# Mutational analysis of a minibinder against a clostridial ACT domain protein

The target is an ACT domain-containing protein from Clostridia, possibly a single domain of it.

Target sequence: MAKRKTSKDKRETFYLVREDVLPDVFLKVIEVKRRLDSSHSTTVSEAVRDVGISRSAYYKYRTAIRDTMSFTDKPVKTLLLVTESTDRIVQRCLDVFFESGVTVLSFQQGLPMNGLVHALVTFQTAVGQEGIEVLISKLSMTRGVVQIITPKS

The binder is a 63-residue miniprotein.

Starting sequence: MSAELERDLARAIRELKQRDGESDSDFSNRLMKKLLDIVFDYNARNSGGDDGSSNPPFTLTLQ

A model of the two together, with the target as the first chain:
């Protein structure tokens, strides 16, 4: 391995640790994150006060400590969209994703062929299968969407 | 990828900061949408086609 890391090639190692051996401050950081995720009106100041840690402790650890529900239990799904290649149809589809409570992780668009575009949208969701069916329904009603395919995963 | 596009994407990644109280999910989506808009706008400005049929393929991944 002769290649040096650039400033953008930051590598971080994570471990799985049982809850009962964690210092209380780490559990409180997770709880603050949970409260902020569940309410857009809750401020960081309110959350840290209610949970019982300082703002500085929260910011110090917020990117380093995650529970398994936020990291491993949210399923990752992919949809393949076949759309007409014009009139910002793909962008309208992406807005449907952004408005549906999913987290868009990846987008891939192929070359237009015969006036059609194949686009892959990979997203993370806690909305369950029923919510995914609602998402697919909304996408199918979007003008210019020809087909929606759920790859096996 | 053109140097202009790479520069604009790198700048957006560097400059967009998570807001106080913004969830990790909401920030990720706001960044992804910003980056996608940059790519789509770039392709629209530099398209030689008359209806978007010449849109180049691309991939954007966060994480």
């Amino acid at each position: 391995m002769a290649k040096r890391k650039t400033s953008k090639d930051k590598r971080e190692t994570f471990y799985l640790v049982r809850e009962d051996v964690l210092p209380d401050v780490f559990l409180k950081v997770i709880e603050v994150k949970r409260r902020l995720d569940s309410s857009h009106s809750t401020t960081v100041s309110e959350a840290v006060r209610d949970v019982g840690i300082s703002r500085s402790a929260y910011y110090k650890y917020r990117t380093a400590i995650r529970d398994t529900m936020s990291f491993t239990d949210k399923p990752v799904k992919t949809l393949l969209l076949v759309t007409e290649s014009t009139d910002r149809i793909v962008q309208r589809c992406l807005d449907v994703f952004f408005e549906s409570g999913v987290t868009v992780l990846s987008f891939q668009q192929g070359l237009p062929m015969n006036g059609l575009v194949h686009a892959l949208v990979t997203f993370q969701t806690a909305v369950g299968q029923e919510g995914i069916e609602v998402l697919i329904s909304k996408l199918s009603m979007t003008r210019g969407v020809v087909q929606i395919i759920t790859p096996k995963s | 990828m053109s140097a202009e596009l790479e520069r604009d994407l790198a700048r957006a990644i560097r400059e967009l900061k998570q807001r106080d109280g913004e969830s990790d999910s909401d920030f990720s989506n706001r960044l992804m949408k910003k980056l996608l808009d940059i790519v789509f706008d770039y392709n629209a400005r530099n398209s030689g086609g008359d209806d978007g049929s010449s849109n180049p393929p691309f991939t954007l991944t966060l994480q």

The site centres on a target helix bearing V90, L94 and F98, and the neighbouring strand from T103 to Q109. The binder's second helix rests on this largely hydrophobic surface through M32, L36 and F40, while binder residues 58 to 62 pair with the strand. All structures and binding outcomes here are computed, not measured.

Mutations are always in the binder, and each mutant is built from and compared with the baseline, the best design so far.

## 1. Positions 32, 40 and 58

The mutant with M to I at position 32, F to V at 40 and F to W at 58 shows far poorer predicted binding. No reliable complex emerges. The original side chains cover target V90, L94, F98 and F107, so reshaping them together probably spoils the hydrophobic fit.

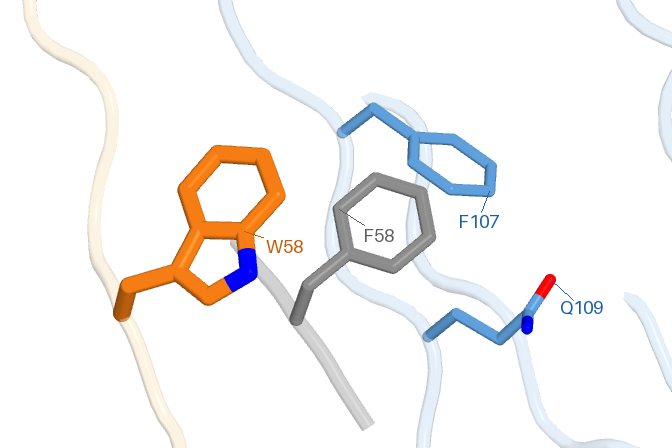
F to W at position 58, overlaid on the baseline pose, with the old side chain gray, the new orange, and target F107 and Q109 blue. In every panel, a dashed line is a polar contact in that particular model; the text counts only contacts that most of the models share.

## 2. Positions 18, 20 and 58

With Q to R at position 18, D to S at 20 and F to S at 58, the complex is predicted to be far weaker than the baseline. Its geometry is uncertain. Serine can reproduce neither the salt bridge from binder D20 to target R55 nor the aromatic packing on target F107, and either loss could contribute.

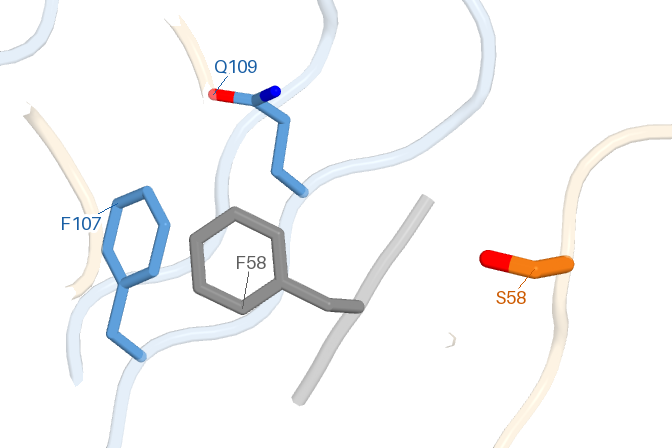
F to S at position 58, overlaid on the baseline pose beside target F107 and Q109.

## 3. Positions 55 and 59

After N to W at position 55 and T to K at 59, the mutant's predicted affinity is maintained. Tryptophan, like asparagine, only grazes target Q109 and P112, and lysine keeps threonine's contact with target Q108. The extra bulk apparently adds little useful packing.

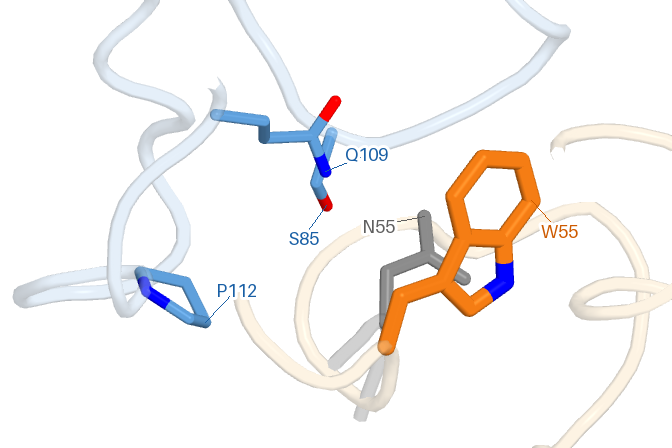
N to W at position 55, with target S85, Q109 and P112.

## 4. Positions 55, 57 and 60

For N to F at position 55, P to A at 57 and L to I at 60, the modelled affinity holds steady. Binder F55 makes only glancing contact, and A57 still lies against target G110 and L111. The binder shifts and its I60 backbone gains a hydrogen bond to target S106, without net benefit.

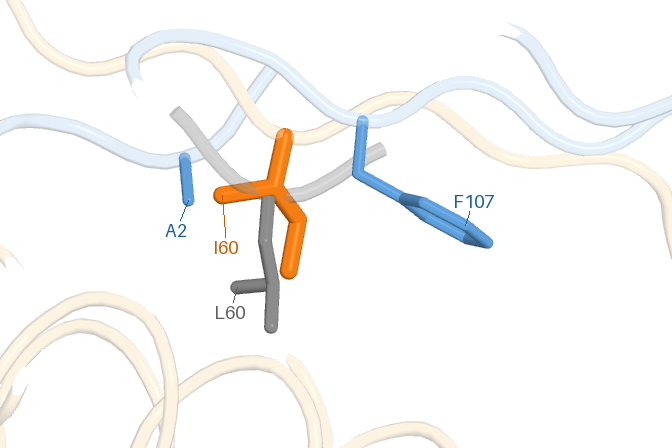
L to I at position 60, with target A2 and F107.

## 5. Positions 59 and 62

As a result of T to Q at position 59 and L to A at 62, predicted affinity decreases sharply. Both strand residues keep their target partners, Q108 and L105. Elsewhere, binder S25 loses its hydrogen bond to target T103, and binder M32 leaves target L105. These modest changes do not clearly explain so large a drop.

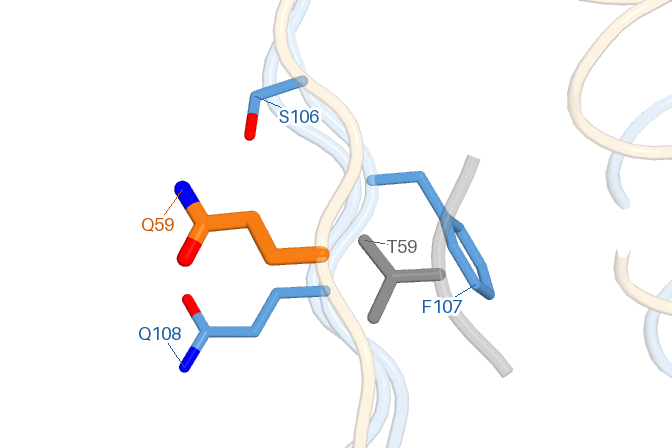
T to Q at position 59, with target S106, F107 and Q108.

## 6. Positions 32, 36 and 58

The mutant with M to I at position 32, L to I at 36 and F to Y at 58 shows much poorer computed binding. The binder cannot be placed reliably. Isoleucine branches close to the backbone and may fit the surface around target F98 less well, while tyrosine adds a polar group to a ring that contacts target F107 in the baseline.

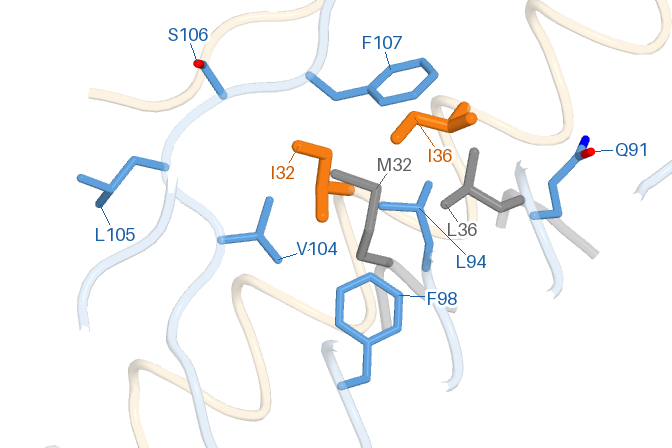
M to I at position 32 and L to I at 36, with target residues including L94, F98 and F107.

## 7. Positions 24, 36 and 40

With D to F at position 24, L to V at 36 and F to Y at 40, the mutant is expected to bind less tightly than the baseline. Position 24 loses its salt bridge to target K33, and the shorter valine no longer reaches target F98. Tyrosine hydrogen-bonds to target Q109 but gives up target Q91, L94 and F107, plausibly a poor exchange.

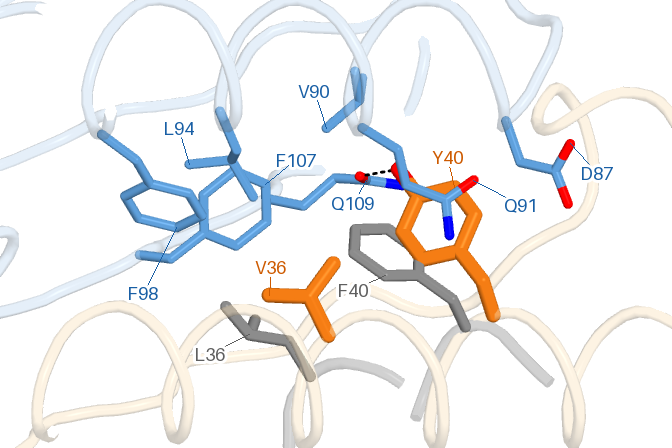
F to Y at position 40 and L to V at 36, with target residues including L94, F98, F107 and Q109.

## 8. Positions 29 and 61

After N to D at position 29 and T to L at 61, the mutant's predicted affinity falls steeply. No dependable structure results. In the baseline, binder N29 hydrogen-bonds to the backbone of target V102 and V104, and binder T61 to target S106. Aspartate lacks the amide donor and leucine the hydroxyl, so both mutations may break polar pairings.

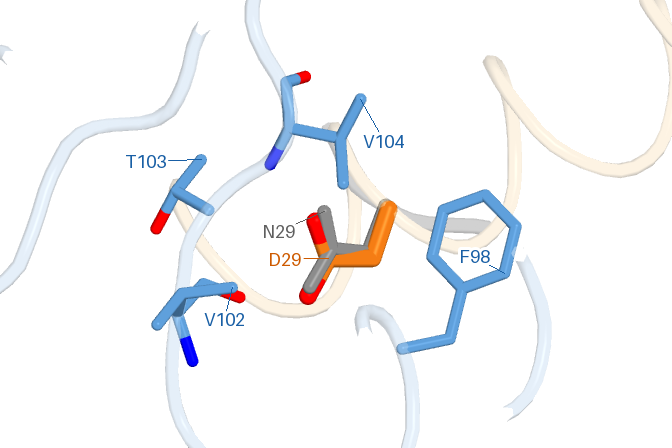
N to D at position 29, overlaid on the baseline pose beside target F98, V102, T103 and V104.

## 9. Positions 36, 40 and 56

For L to K at position 36, F to A at 40 and P to A at 56, the computed affinity declines greatly. The bound arrangement is unresolved. Binder L36 and F40 normally cover target L94 and F107, where a charge and a cavity would probably both be costly. Binder P56 has little direct contact to lose.

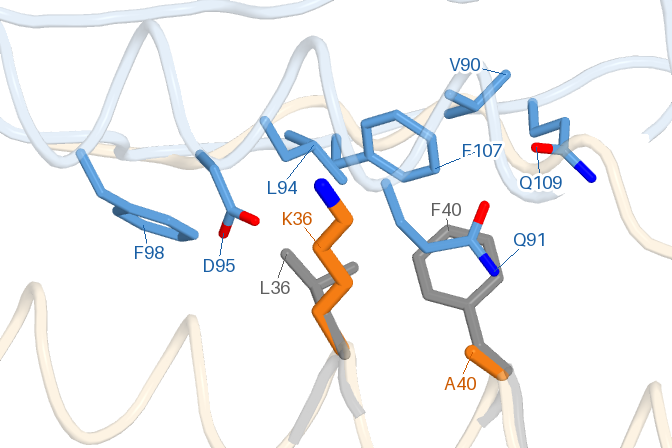
F to A at position 40 and L to K at 36, overlaid on the baseline pose near target V90, L94, F98 and F107.

## 10. Positions 51 and 52

As a result of D to P at position 51 and G to D at 52, predicted affinity increases. Position 51 moves from target T86 to S85, and binder D52 settles against target P112. Binder N55 now hydrogen-bonds to the target S85 backbone and contacts target V117, while the binder P56 backbone bonds to target Q109. Adding proline and removing glycine may stiffen the loop in a useful shape. Both mutations enter the baseline.

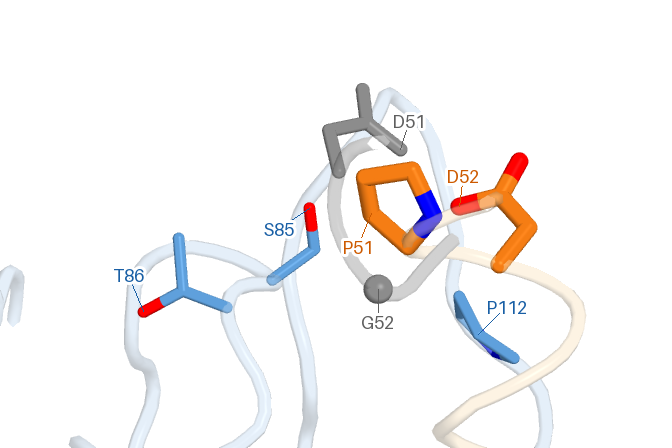
D to P at position 51 and G to D at 52, with target S85, T86 and P112.

## 11. Positions 20 and 23

The mutant with D to L at position 20 and S to Y at 23 shows far poorer predicted binding. Neither new side chain holds a stable contact, and the binder shifts. Leucine forfeits the salt bridge to target R55 and the hydrogen bond to target Y59, which may help anchor this loop.

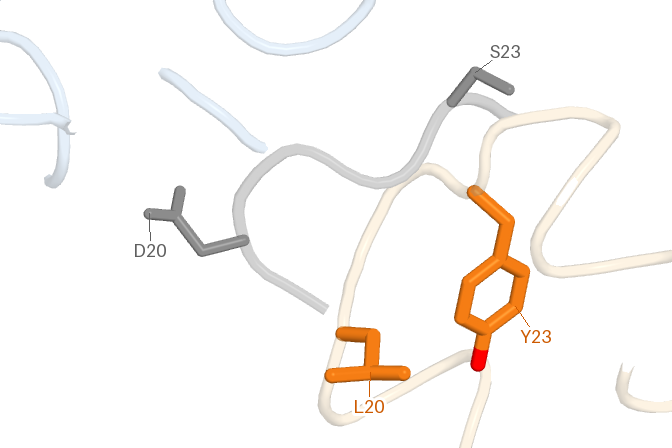
D to L at position 20 and S to Y at 23, with the old binder overlaid on the new pose and no target residue near enough to draw.

## 12. Positions 44, 52 and 60

With A to F at position 44, D to E at 52 and L to I at 60, the complex is modelled as about as tight as the baseline. Phenylalanine only brushes target R88, and isoleucine preserves the backbone pairing with target F107. Glutamate loses target P112, suggesting that this contact is dispensable.

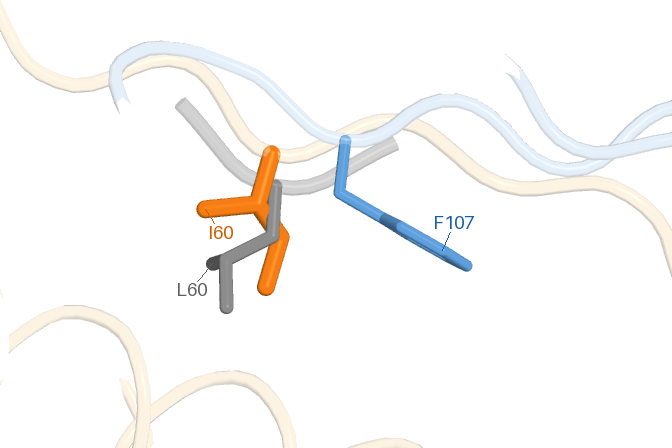
L to I at position 60, with target F107.

## 13. Positions 2, 28 and 60

After S to P at position 2, S to K at 28 and L to I at 60, the mutant's predicted affinity increases. The longer lysine rests against target T103, which serine scarcely reaches, while proline makes no lasting contact. The binder I60 backbone hydrogen-bonds to target S106, which binder M32 also now contacts. Because I60 brings no net gain in mutants 4 and 12, binder K28 is a plausible contributor, though it is not tested alone. All three mutations join the baseline.

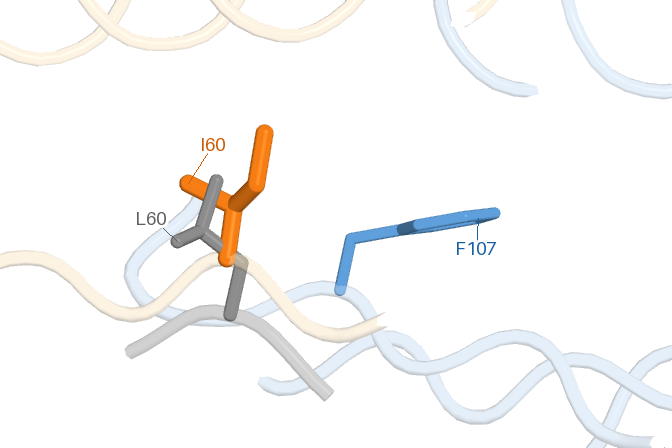
L to I at position 60, beside target F107.

## 14. Positions 40 and 56

For F to I at position 40 and P to F at 56, the modelled affinity declines sharply. Isoleucine contacts target D87 and Q91 but abandons the hydrophobic V90, L94 and F107, apparently lacking the ring's reach. Position 56 also loses its backbone hydrogen bond to target Q109.

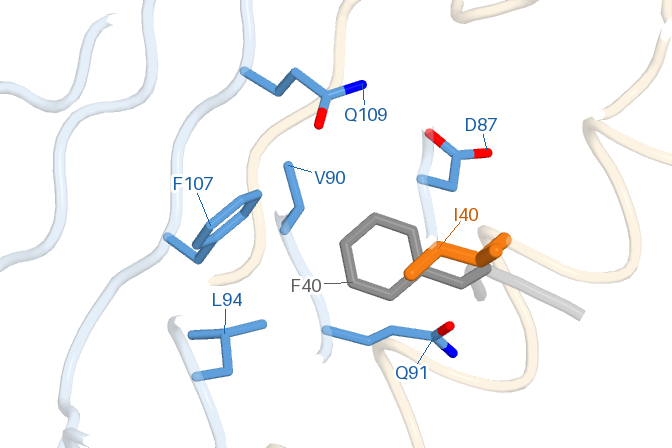
F to I at position 40, with target residues including D87, Q91, L94 and F107.

## 15. Positions 36 and 55

As a result of L to M at position 36 and N to R at 55, predicted affinity decreases greatly. Methionine retains target L94 and F107, and arginine gains a salt bridge to target D87 and a hydrogen bond to target Q109. However, position 55 leaves target V117, and binder F40 disengages from target L94 and F107. The lost packing may outweigh the new polar bonds.

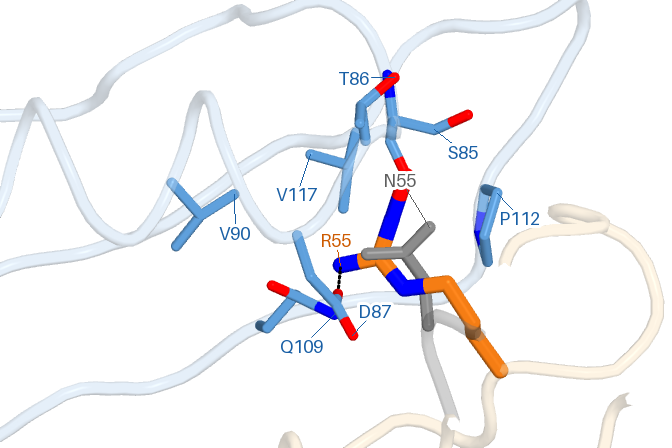
N to R at position 55, with target residues including S85, D87, Q109 and V117.

## 16. Positions 58 and 61

The mutant with F to L at position 58 and T to V at 61 shows much poorer computed binding. Leucine keeps the backbone pairing with target Q109 but no longer packs against it. Valine resembles threonine in shape but lacks its hydroxyl, and the hydrogen bonds from binder positions 60 and 61 to target S106 disappear. Either mutation could be responsible.

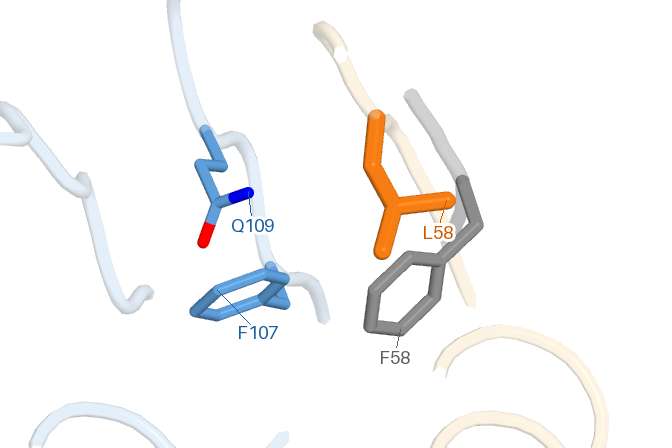
F to L at position 58, with target F107 and Q109.

## 17. Positions 20, 58 and 61

With D to E at position 20, F to L at 58 and T to N at 61, the complex is predicted to be far weaker than the baseline. Glutamate trades a hydrogen bond to target Y59 for a salt bridge to target R55. Leucine again loses packing on target Q109, and the bonds to target S106 vanish despite asparagine's polarity. The resemblance to mutant 16 points toward the strand mutations.

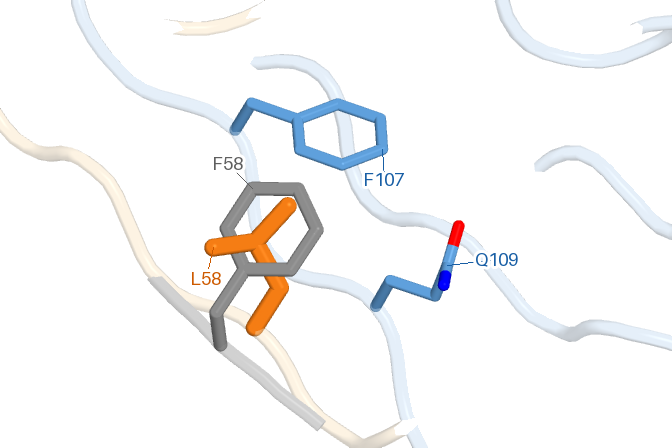
F to L at position 58, beside target F107 and Q109.

## 18. Positions 52, 58 and 59

After D to Y at position 52, F to Y at 58 and T to L at 59, the mutant's predicted affinity falls steeply. Binder Y52 gains contacts with target S85 and Q109 but seems to displace binder N55, which loses target S85, P112 and V117. Binder Y58 comes away from target F107, while binder L59 still contacts target Q108.

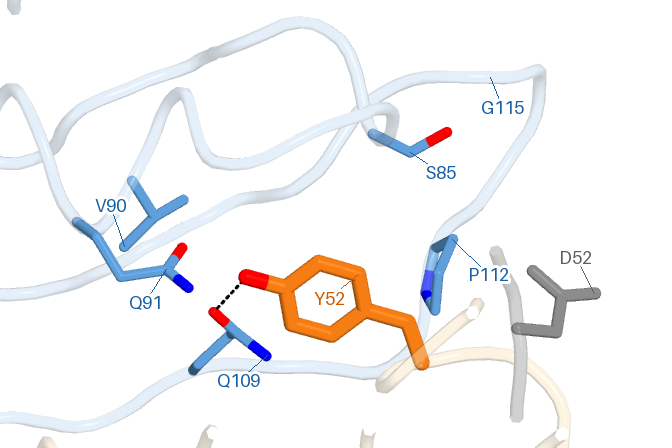
D to Y at position 52, with target residues including S85, Q109 and P112.

## Final design and interface preferences

Mutant 13 has the best predicted binding. It carries S to P at position 2, S to K at 28, D to P at 51, G to D at 52 and L to I at 60.

Final sequence: MPAELERDLARAIRELKQRDGESDSDFKNRLMKKLLDIVFDYNARNSGGDPDSSNPPFTITLQ

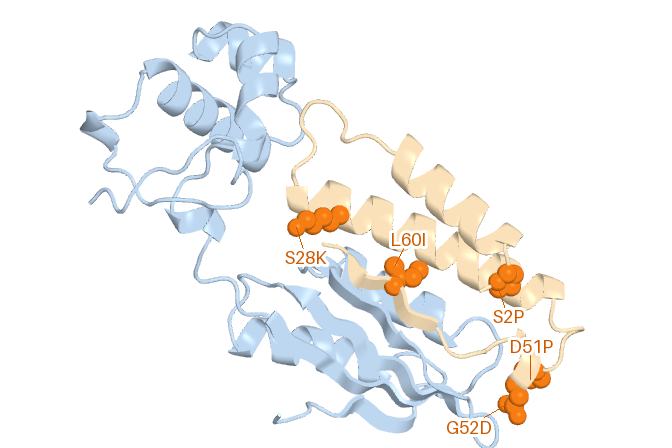
The final complex, with the target pale blue, the binder pale orange and side chains that differ from the start as orange spheres.

Because every mutant combines mutations, preferences at single positions are inferences. The predictions favor a binder helix that lays M32, L36 and F40 over the hydrophobic surface around target L94, F98 and F107. Beside these, the binder's N29 amide bonds to the target backbone and its K33 pairs with target D95. They also favor a paired binder strand with phenylalanine at 58 against target F107 and Q109, and threonine at 61 bonding to target S106.

At the periphery, the favored binder has aspartate at 20, lysine at 28, and a loop containing P51 and D52 that brings its N55 against the target. Position 60 accepts leucine or isoleucine. The predictions disfavor combinations that shrink, rebranch or add polarity to the hydrophobic side chains at 32, 36, 40 and 58, remove hydrogen-bonding groups at 20, 29 or 61, or crowd the engaged loop with tyrosine at 52 or arginine at 55.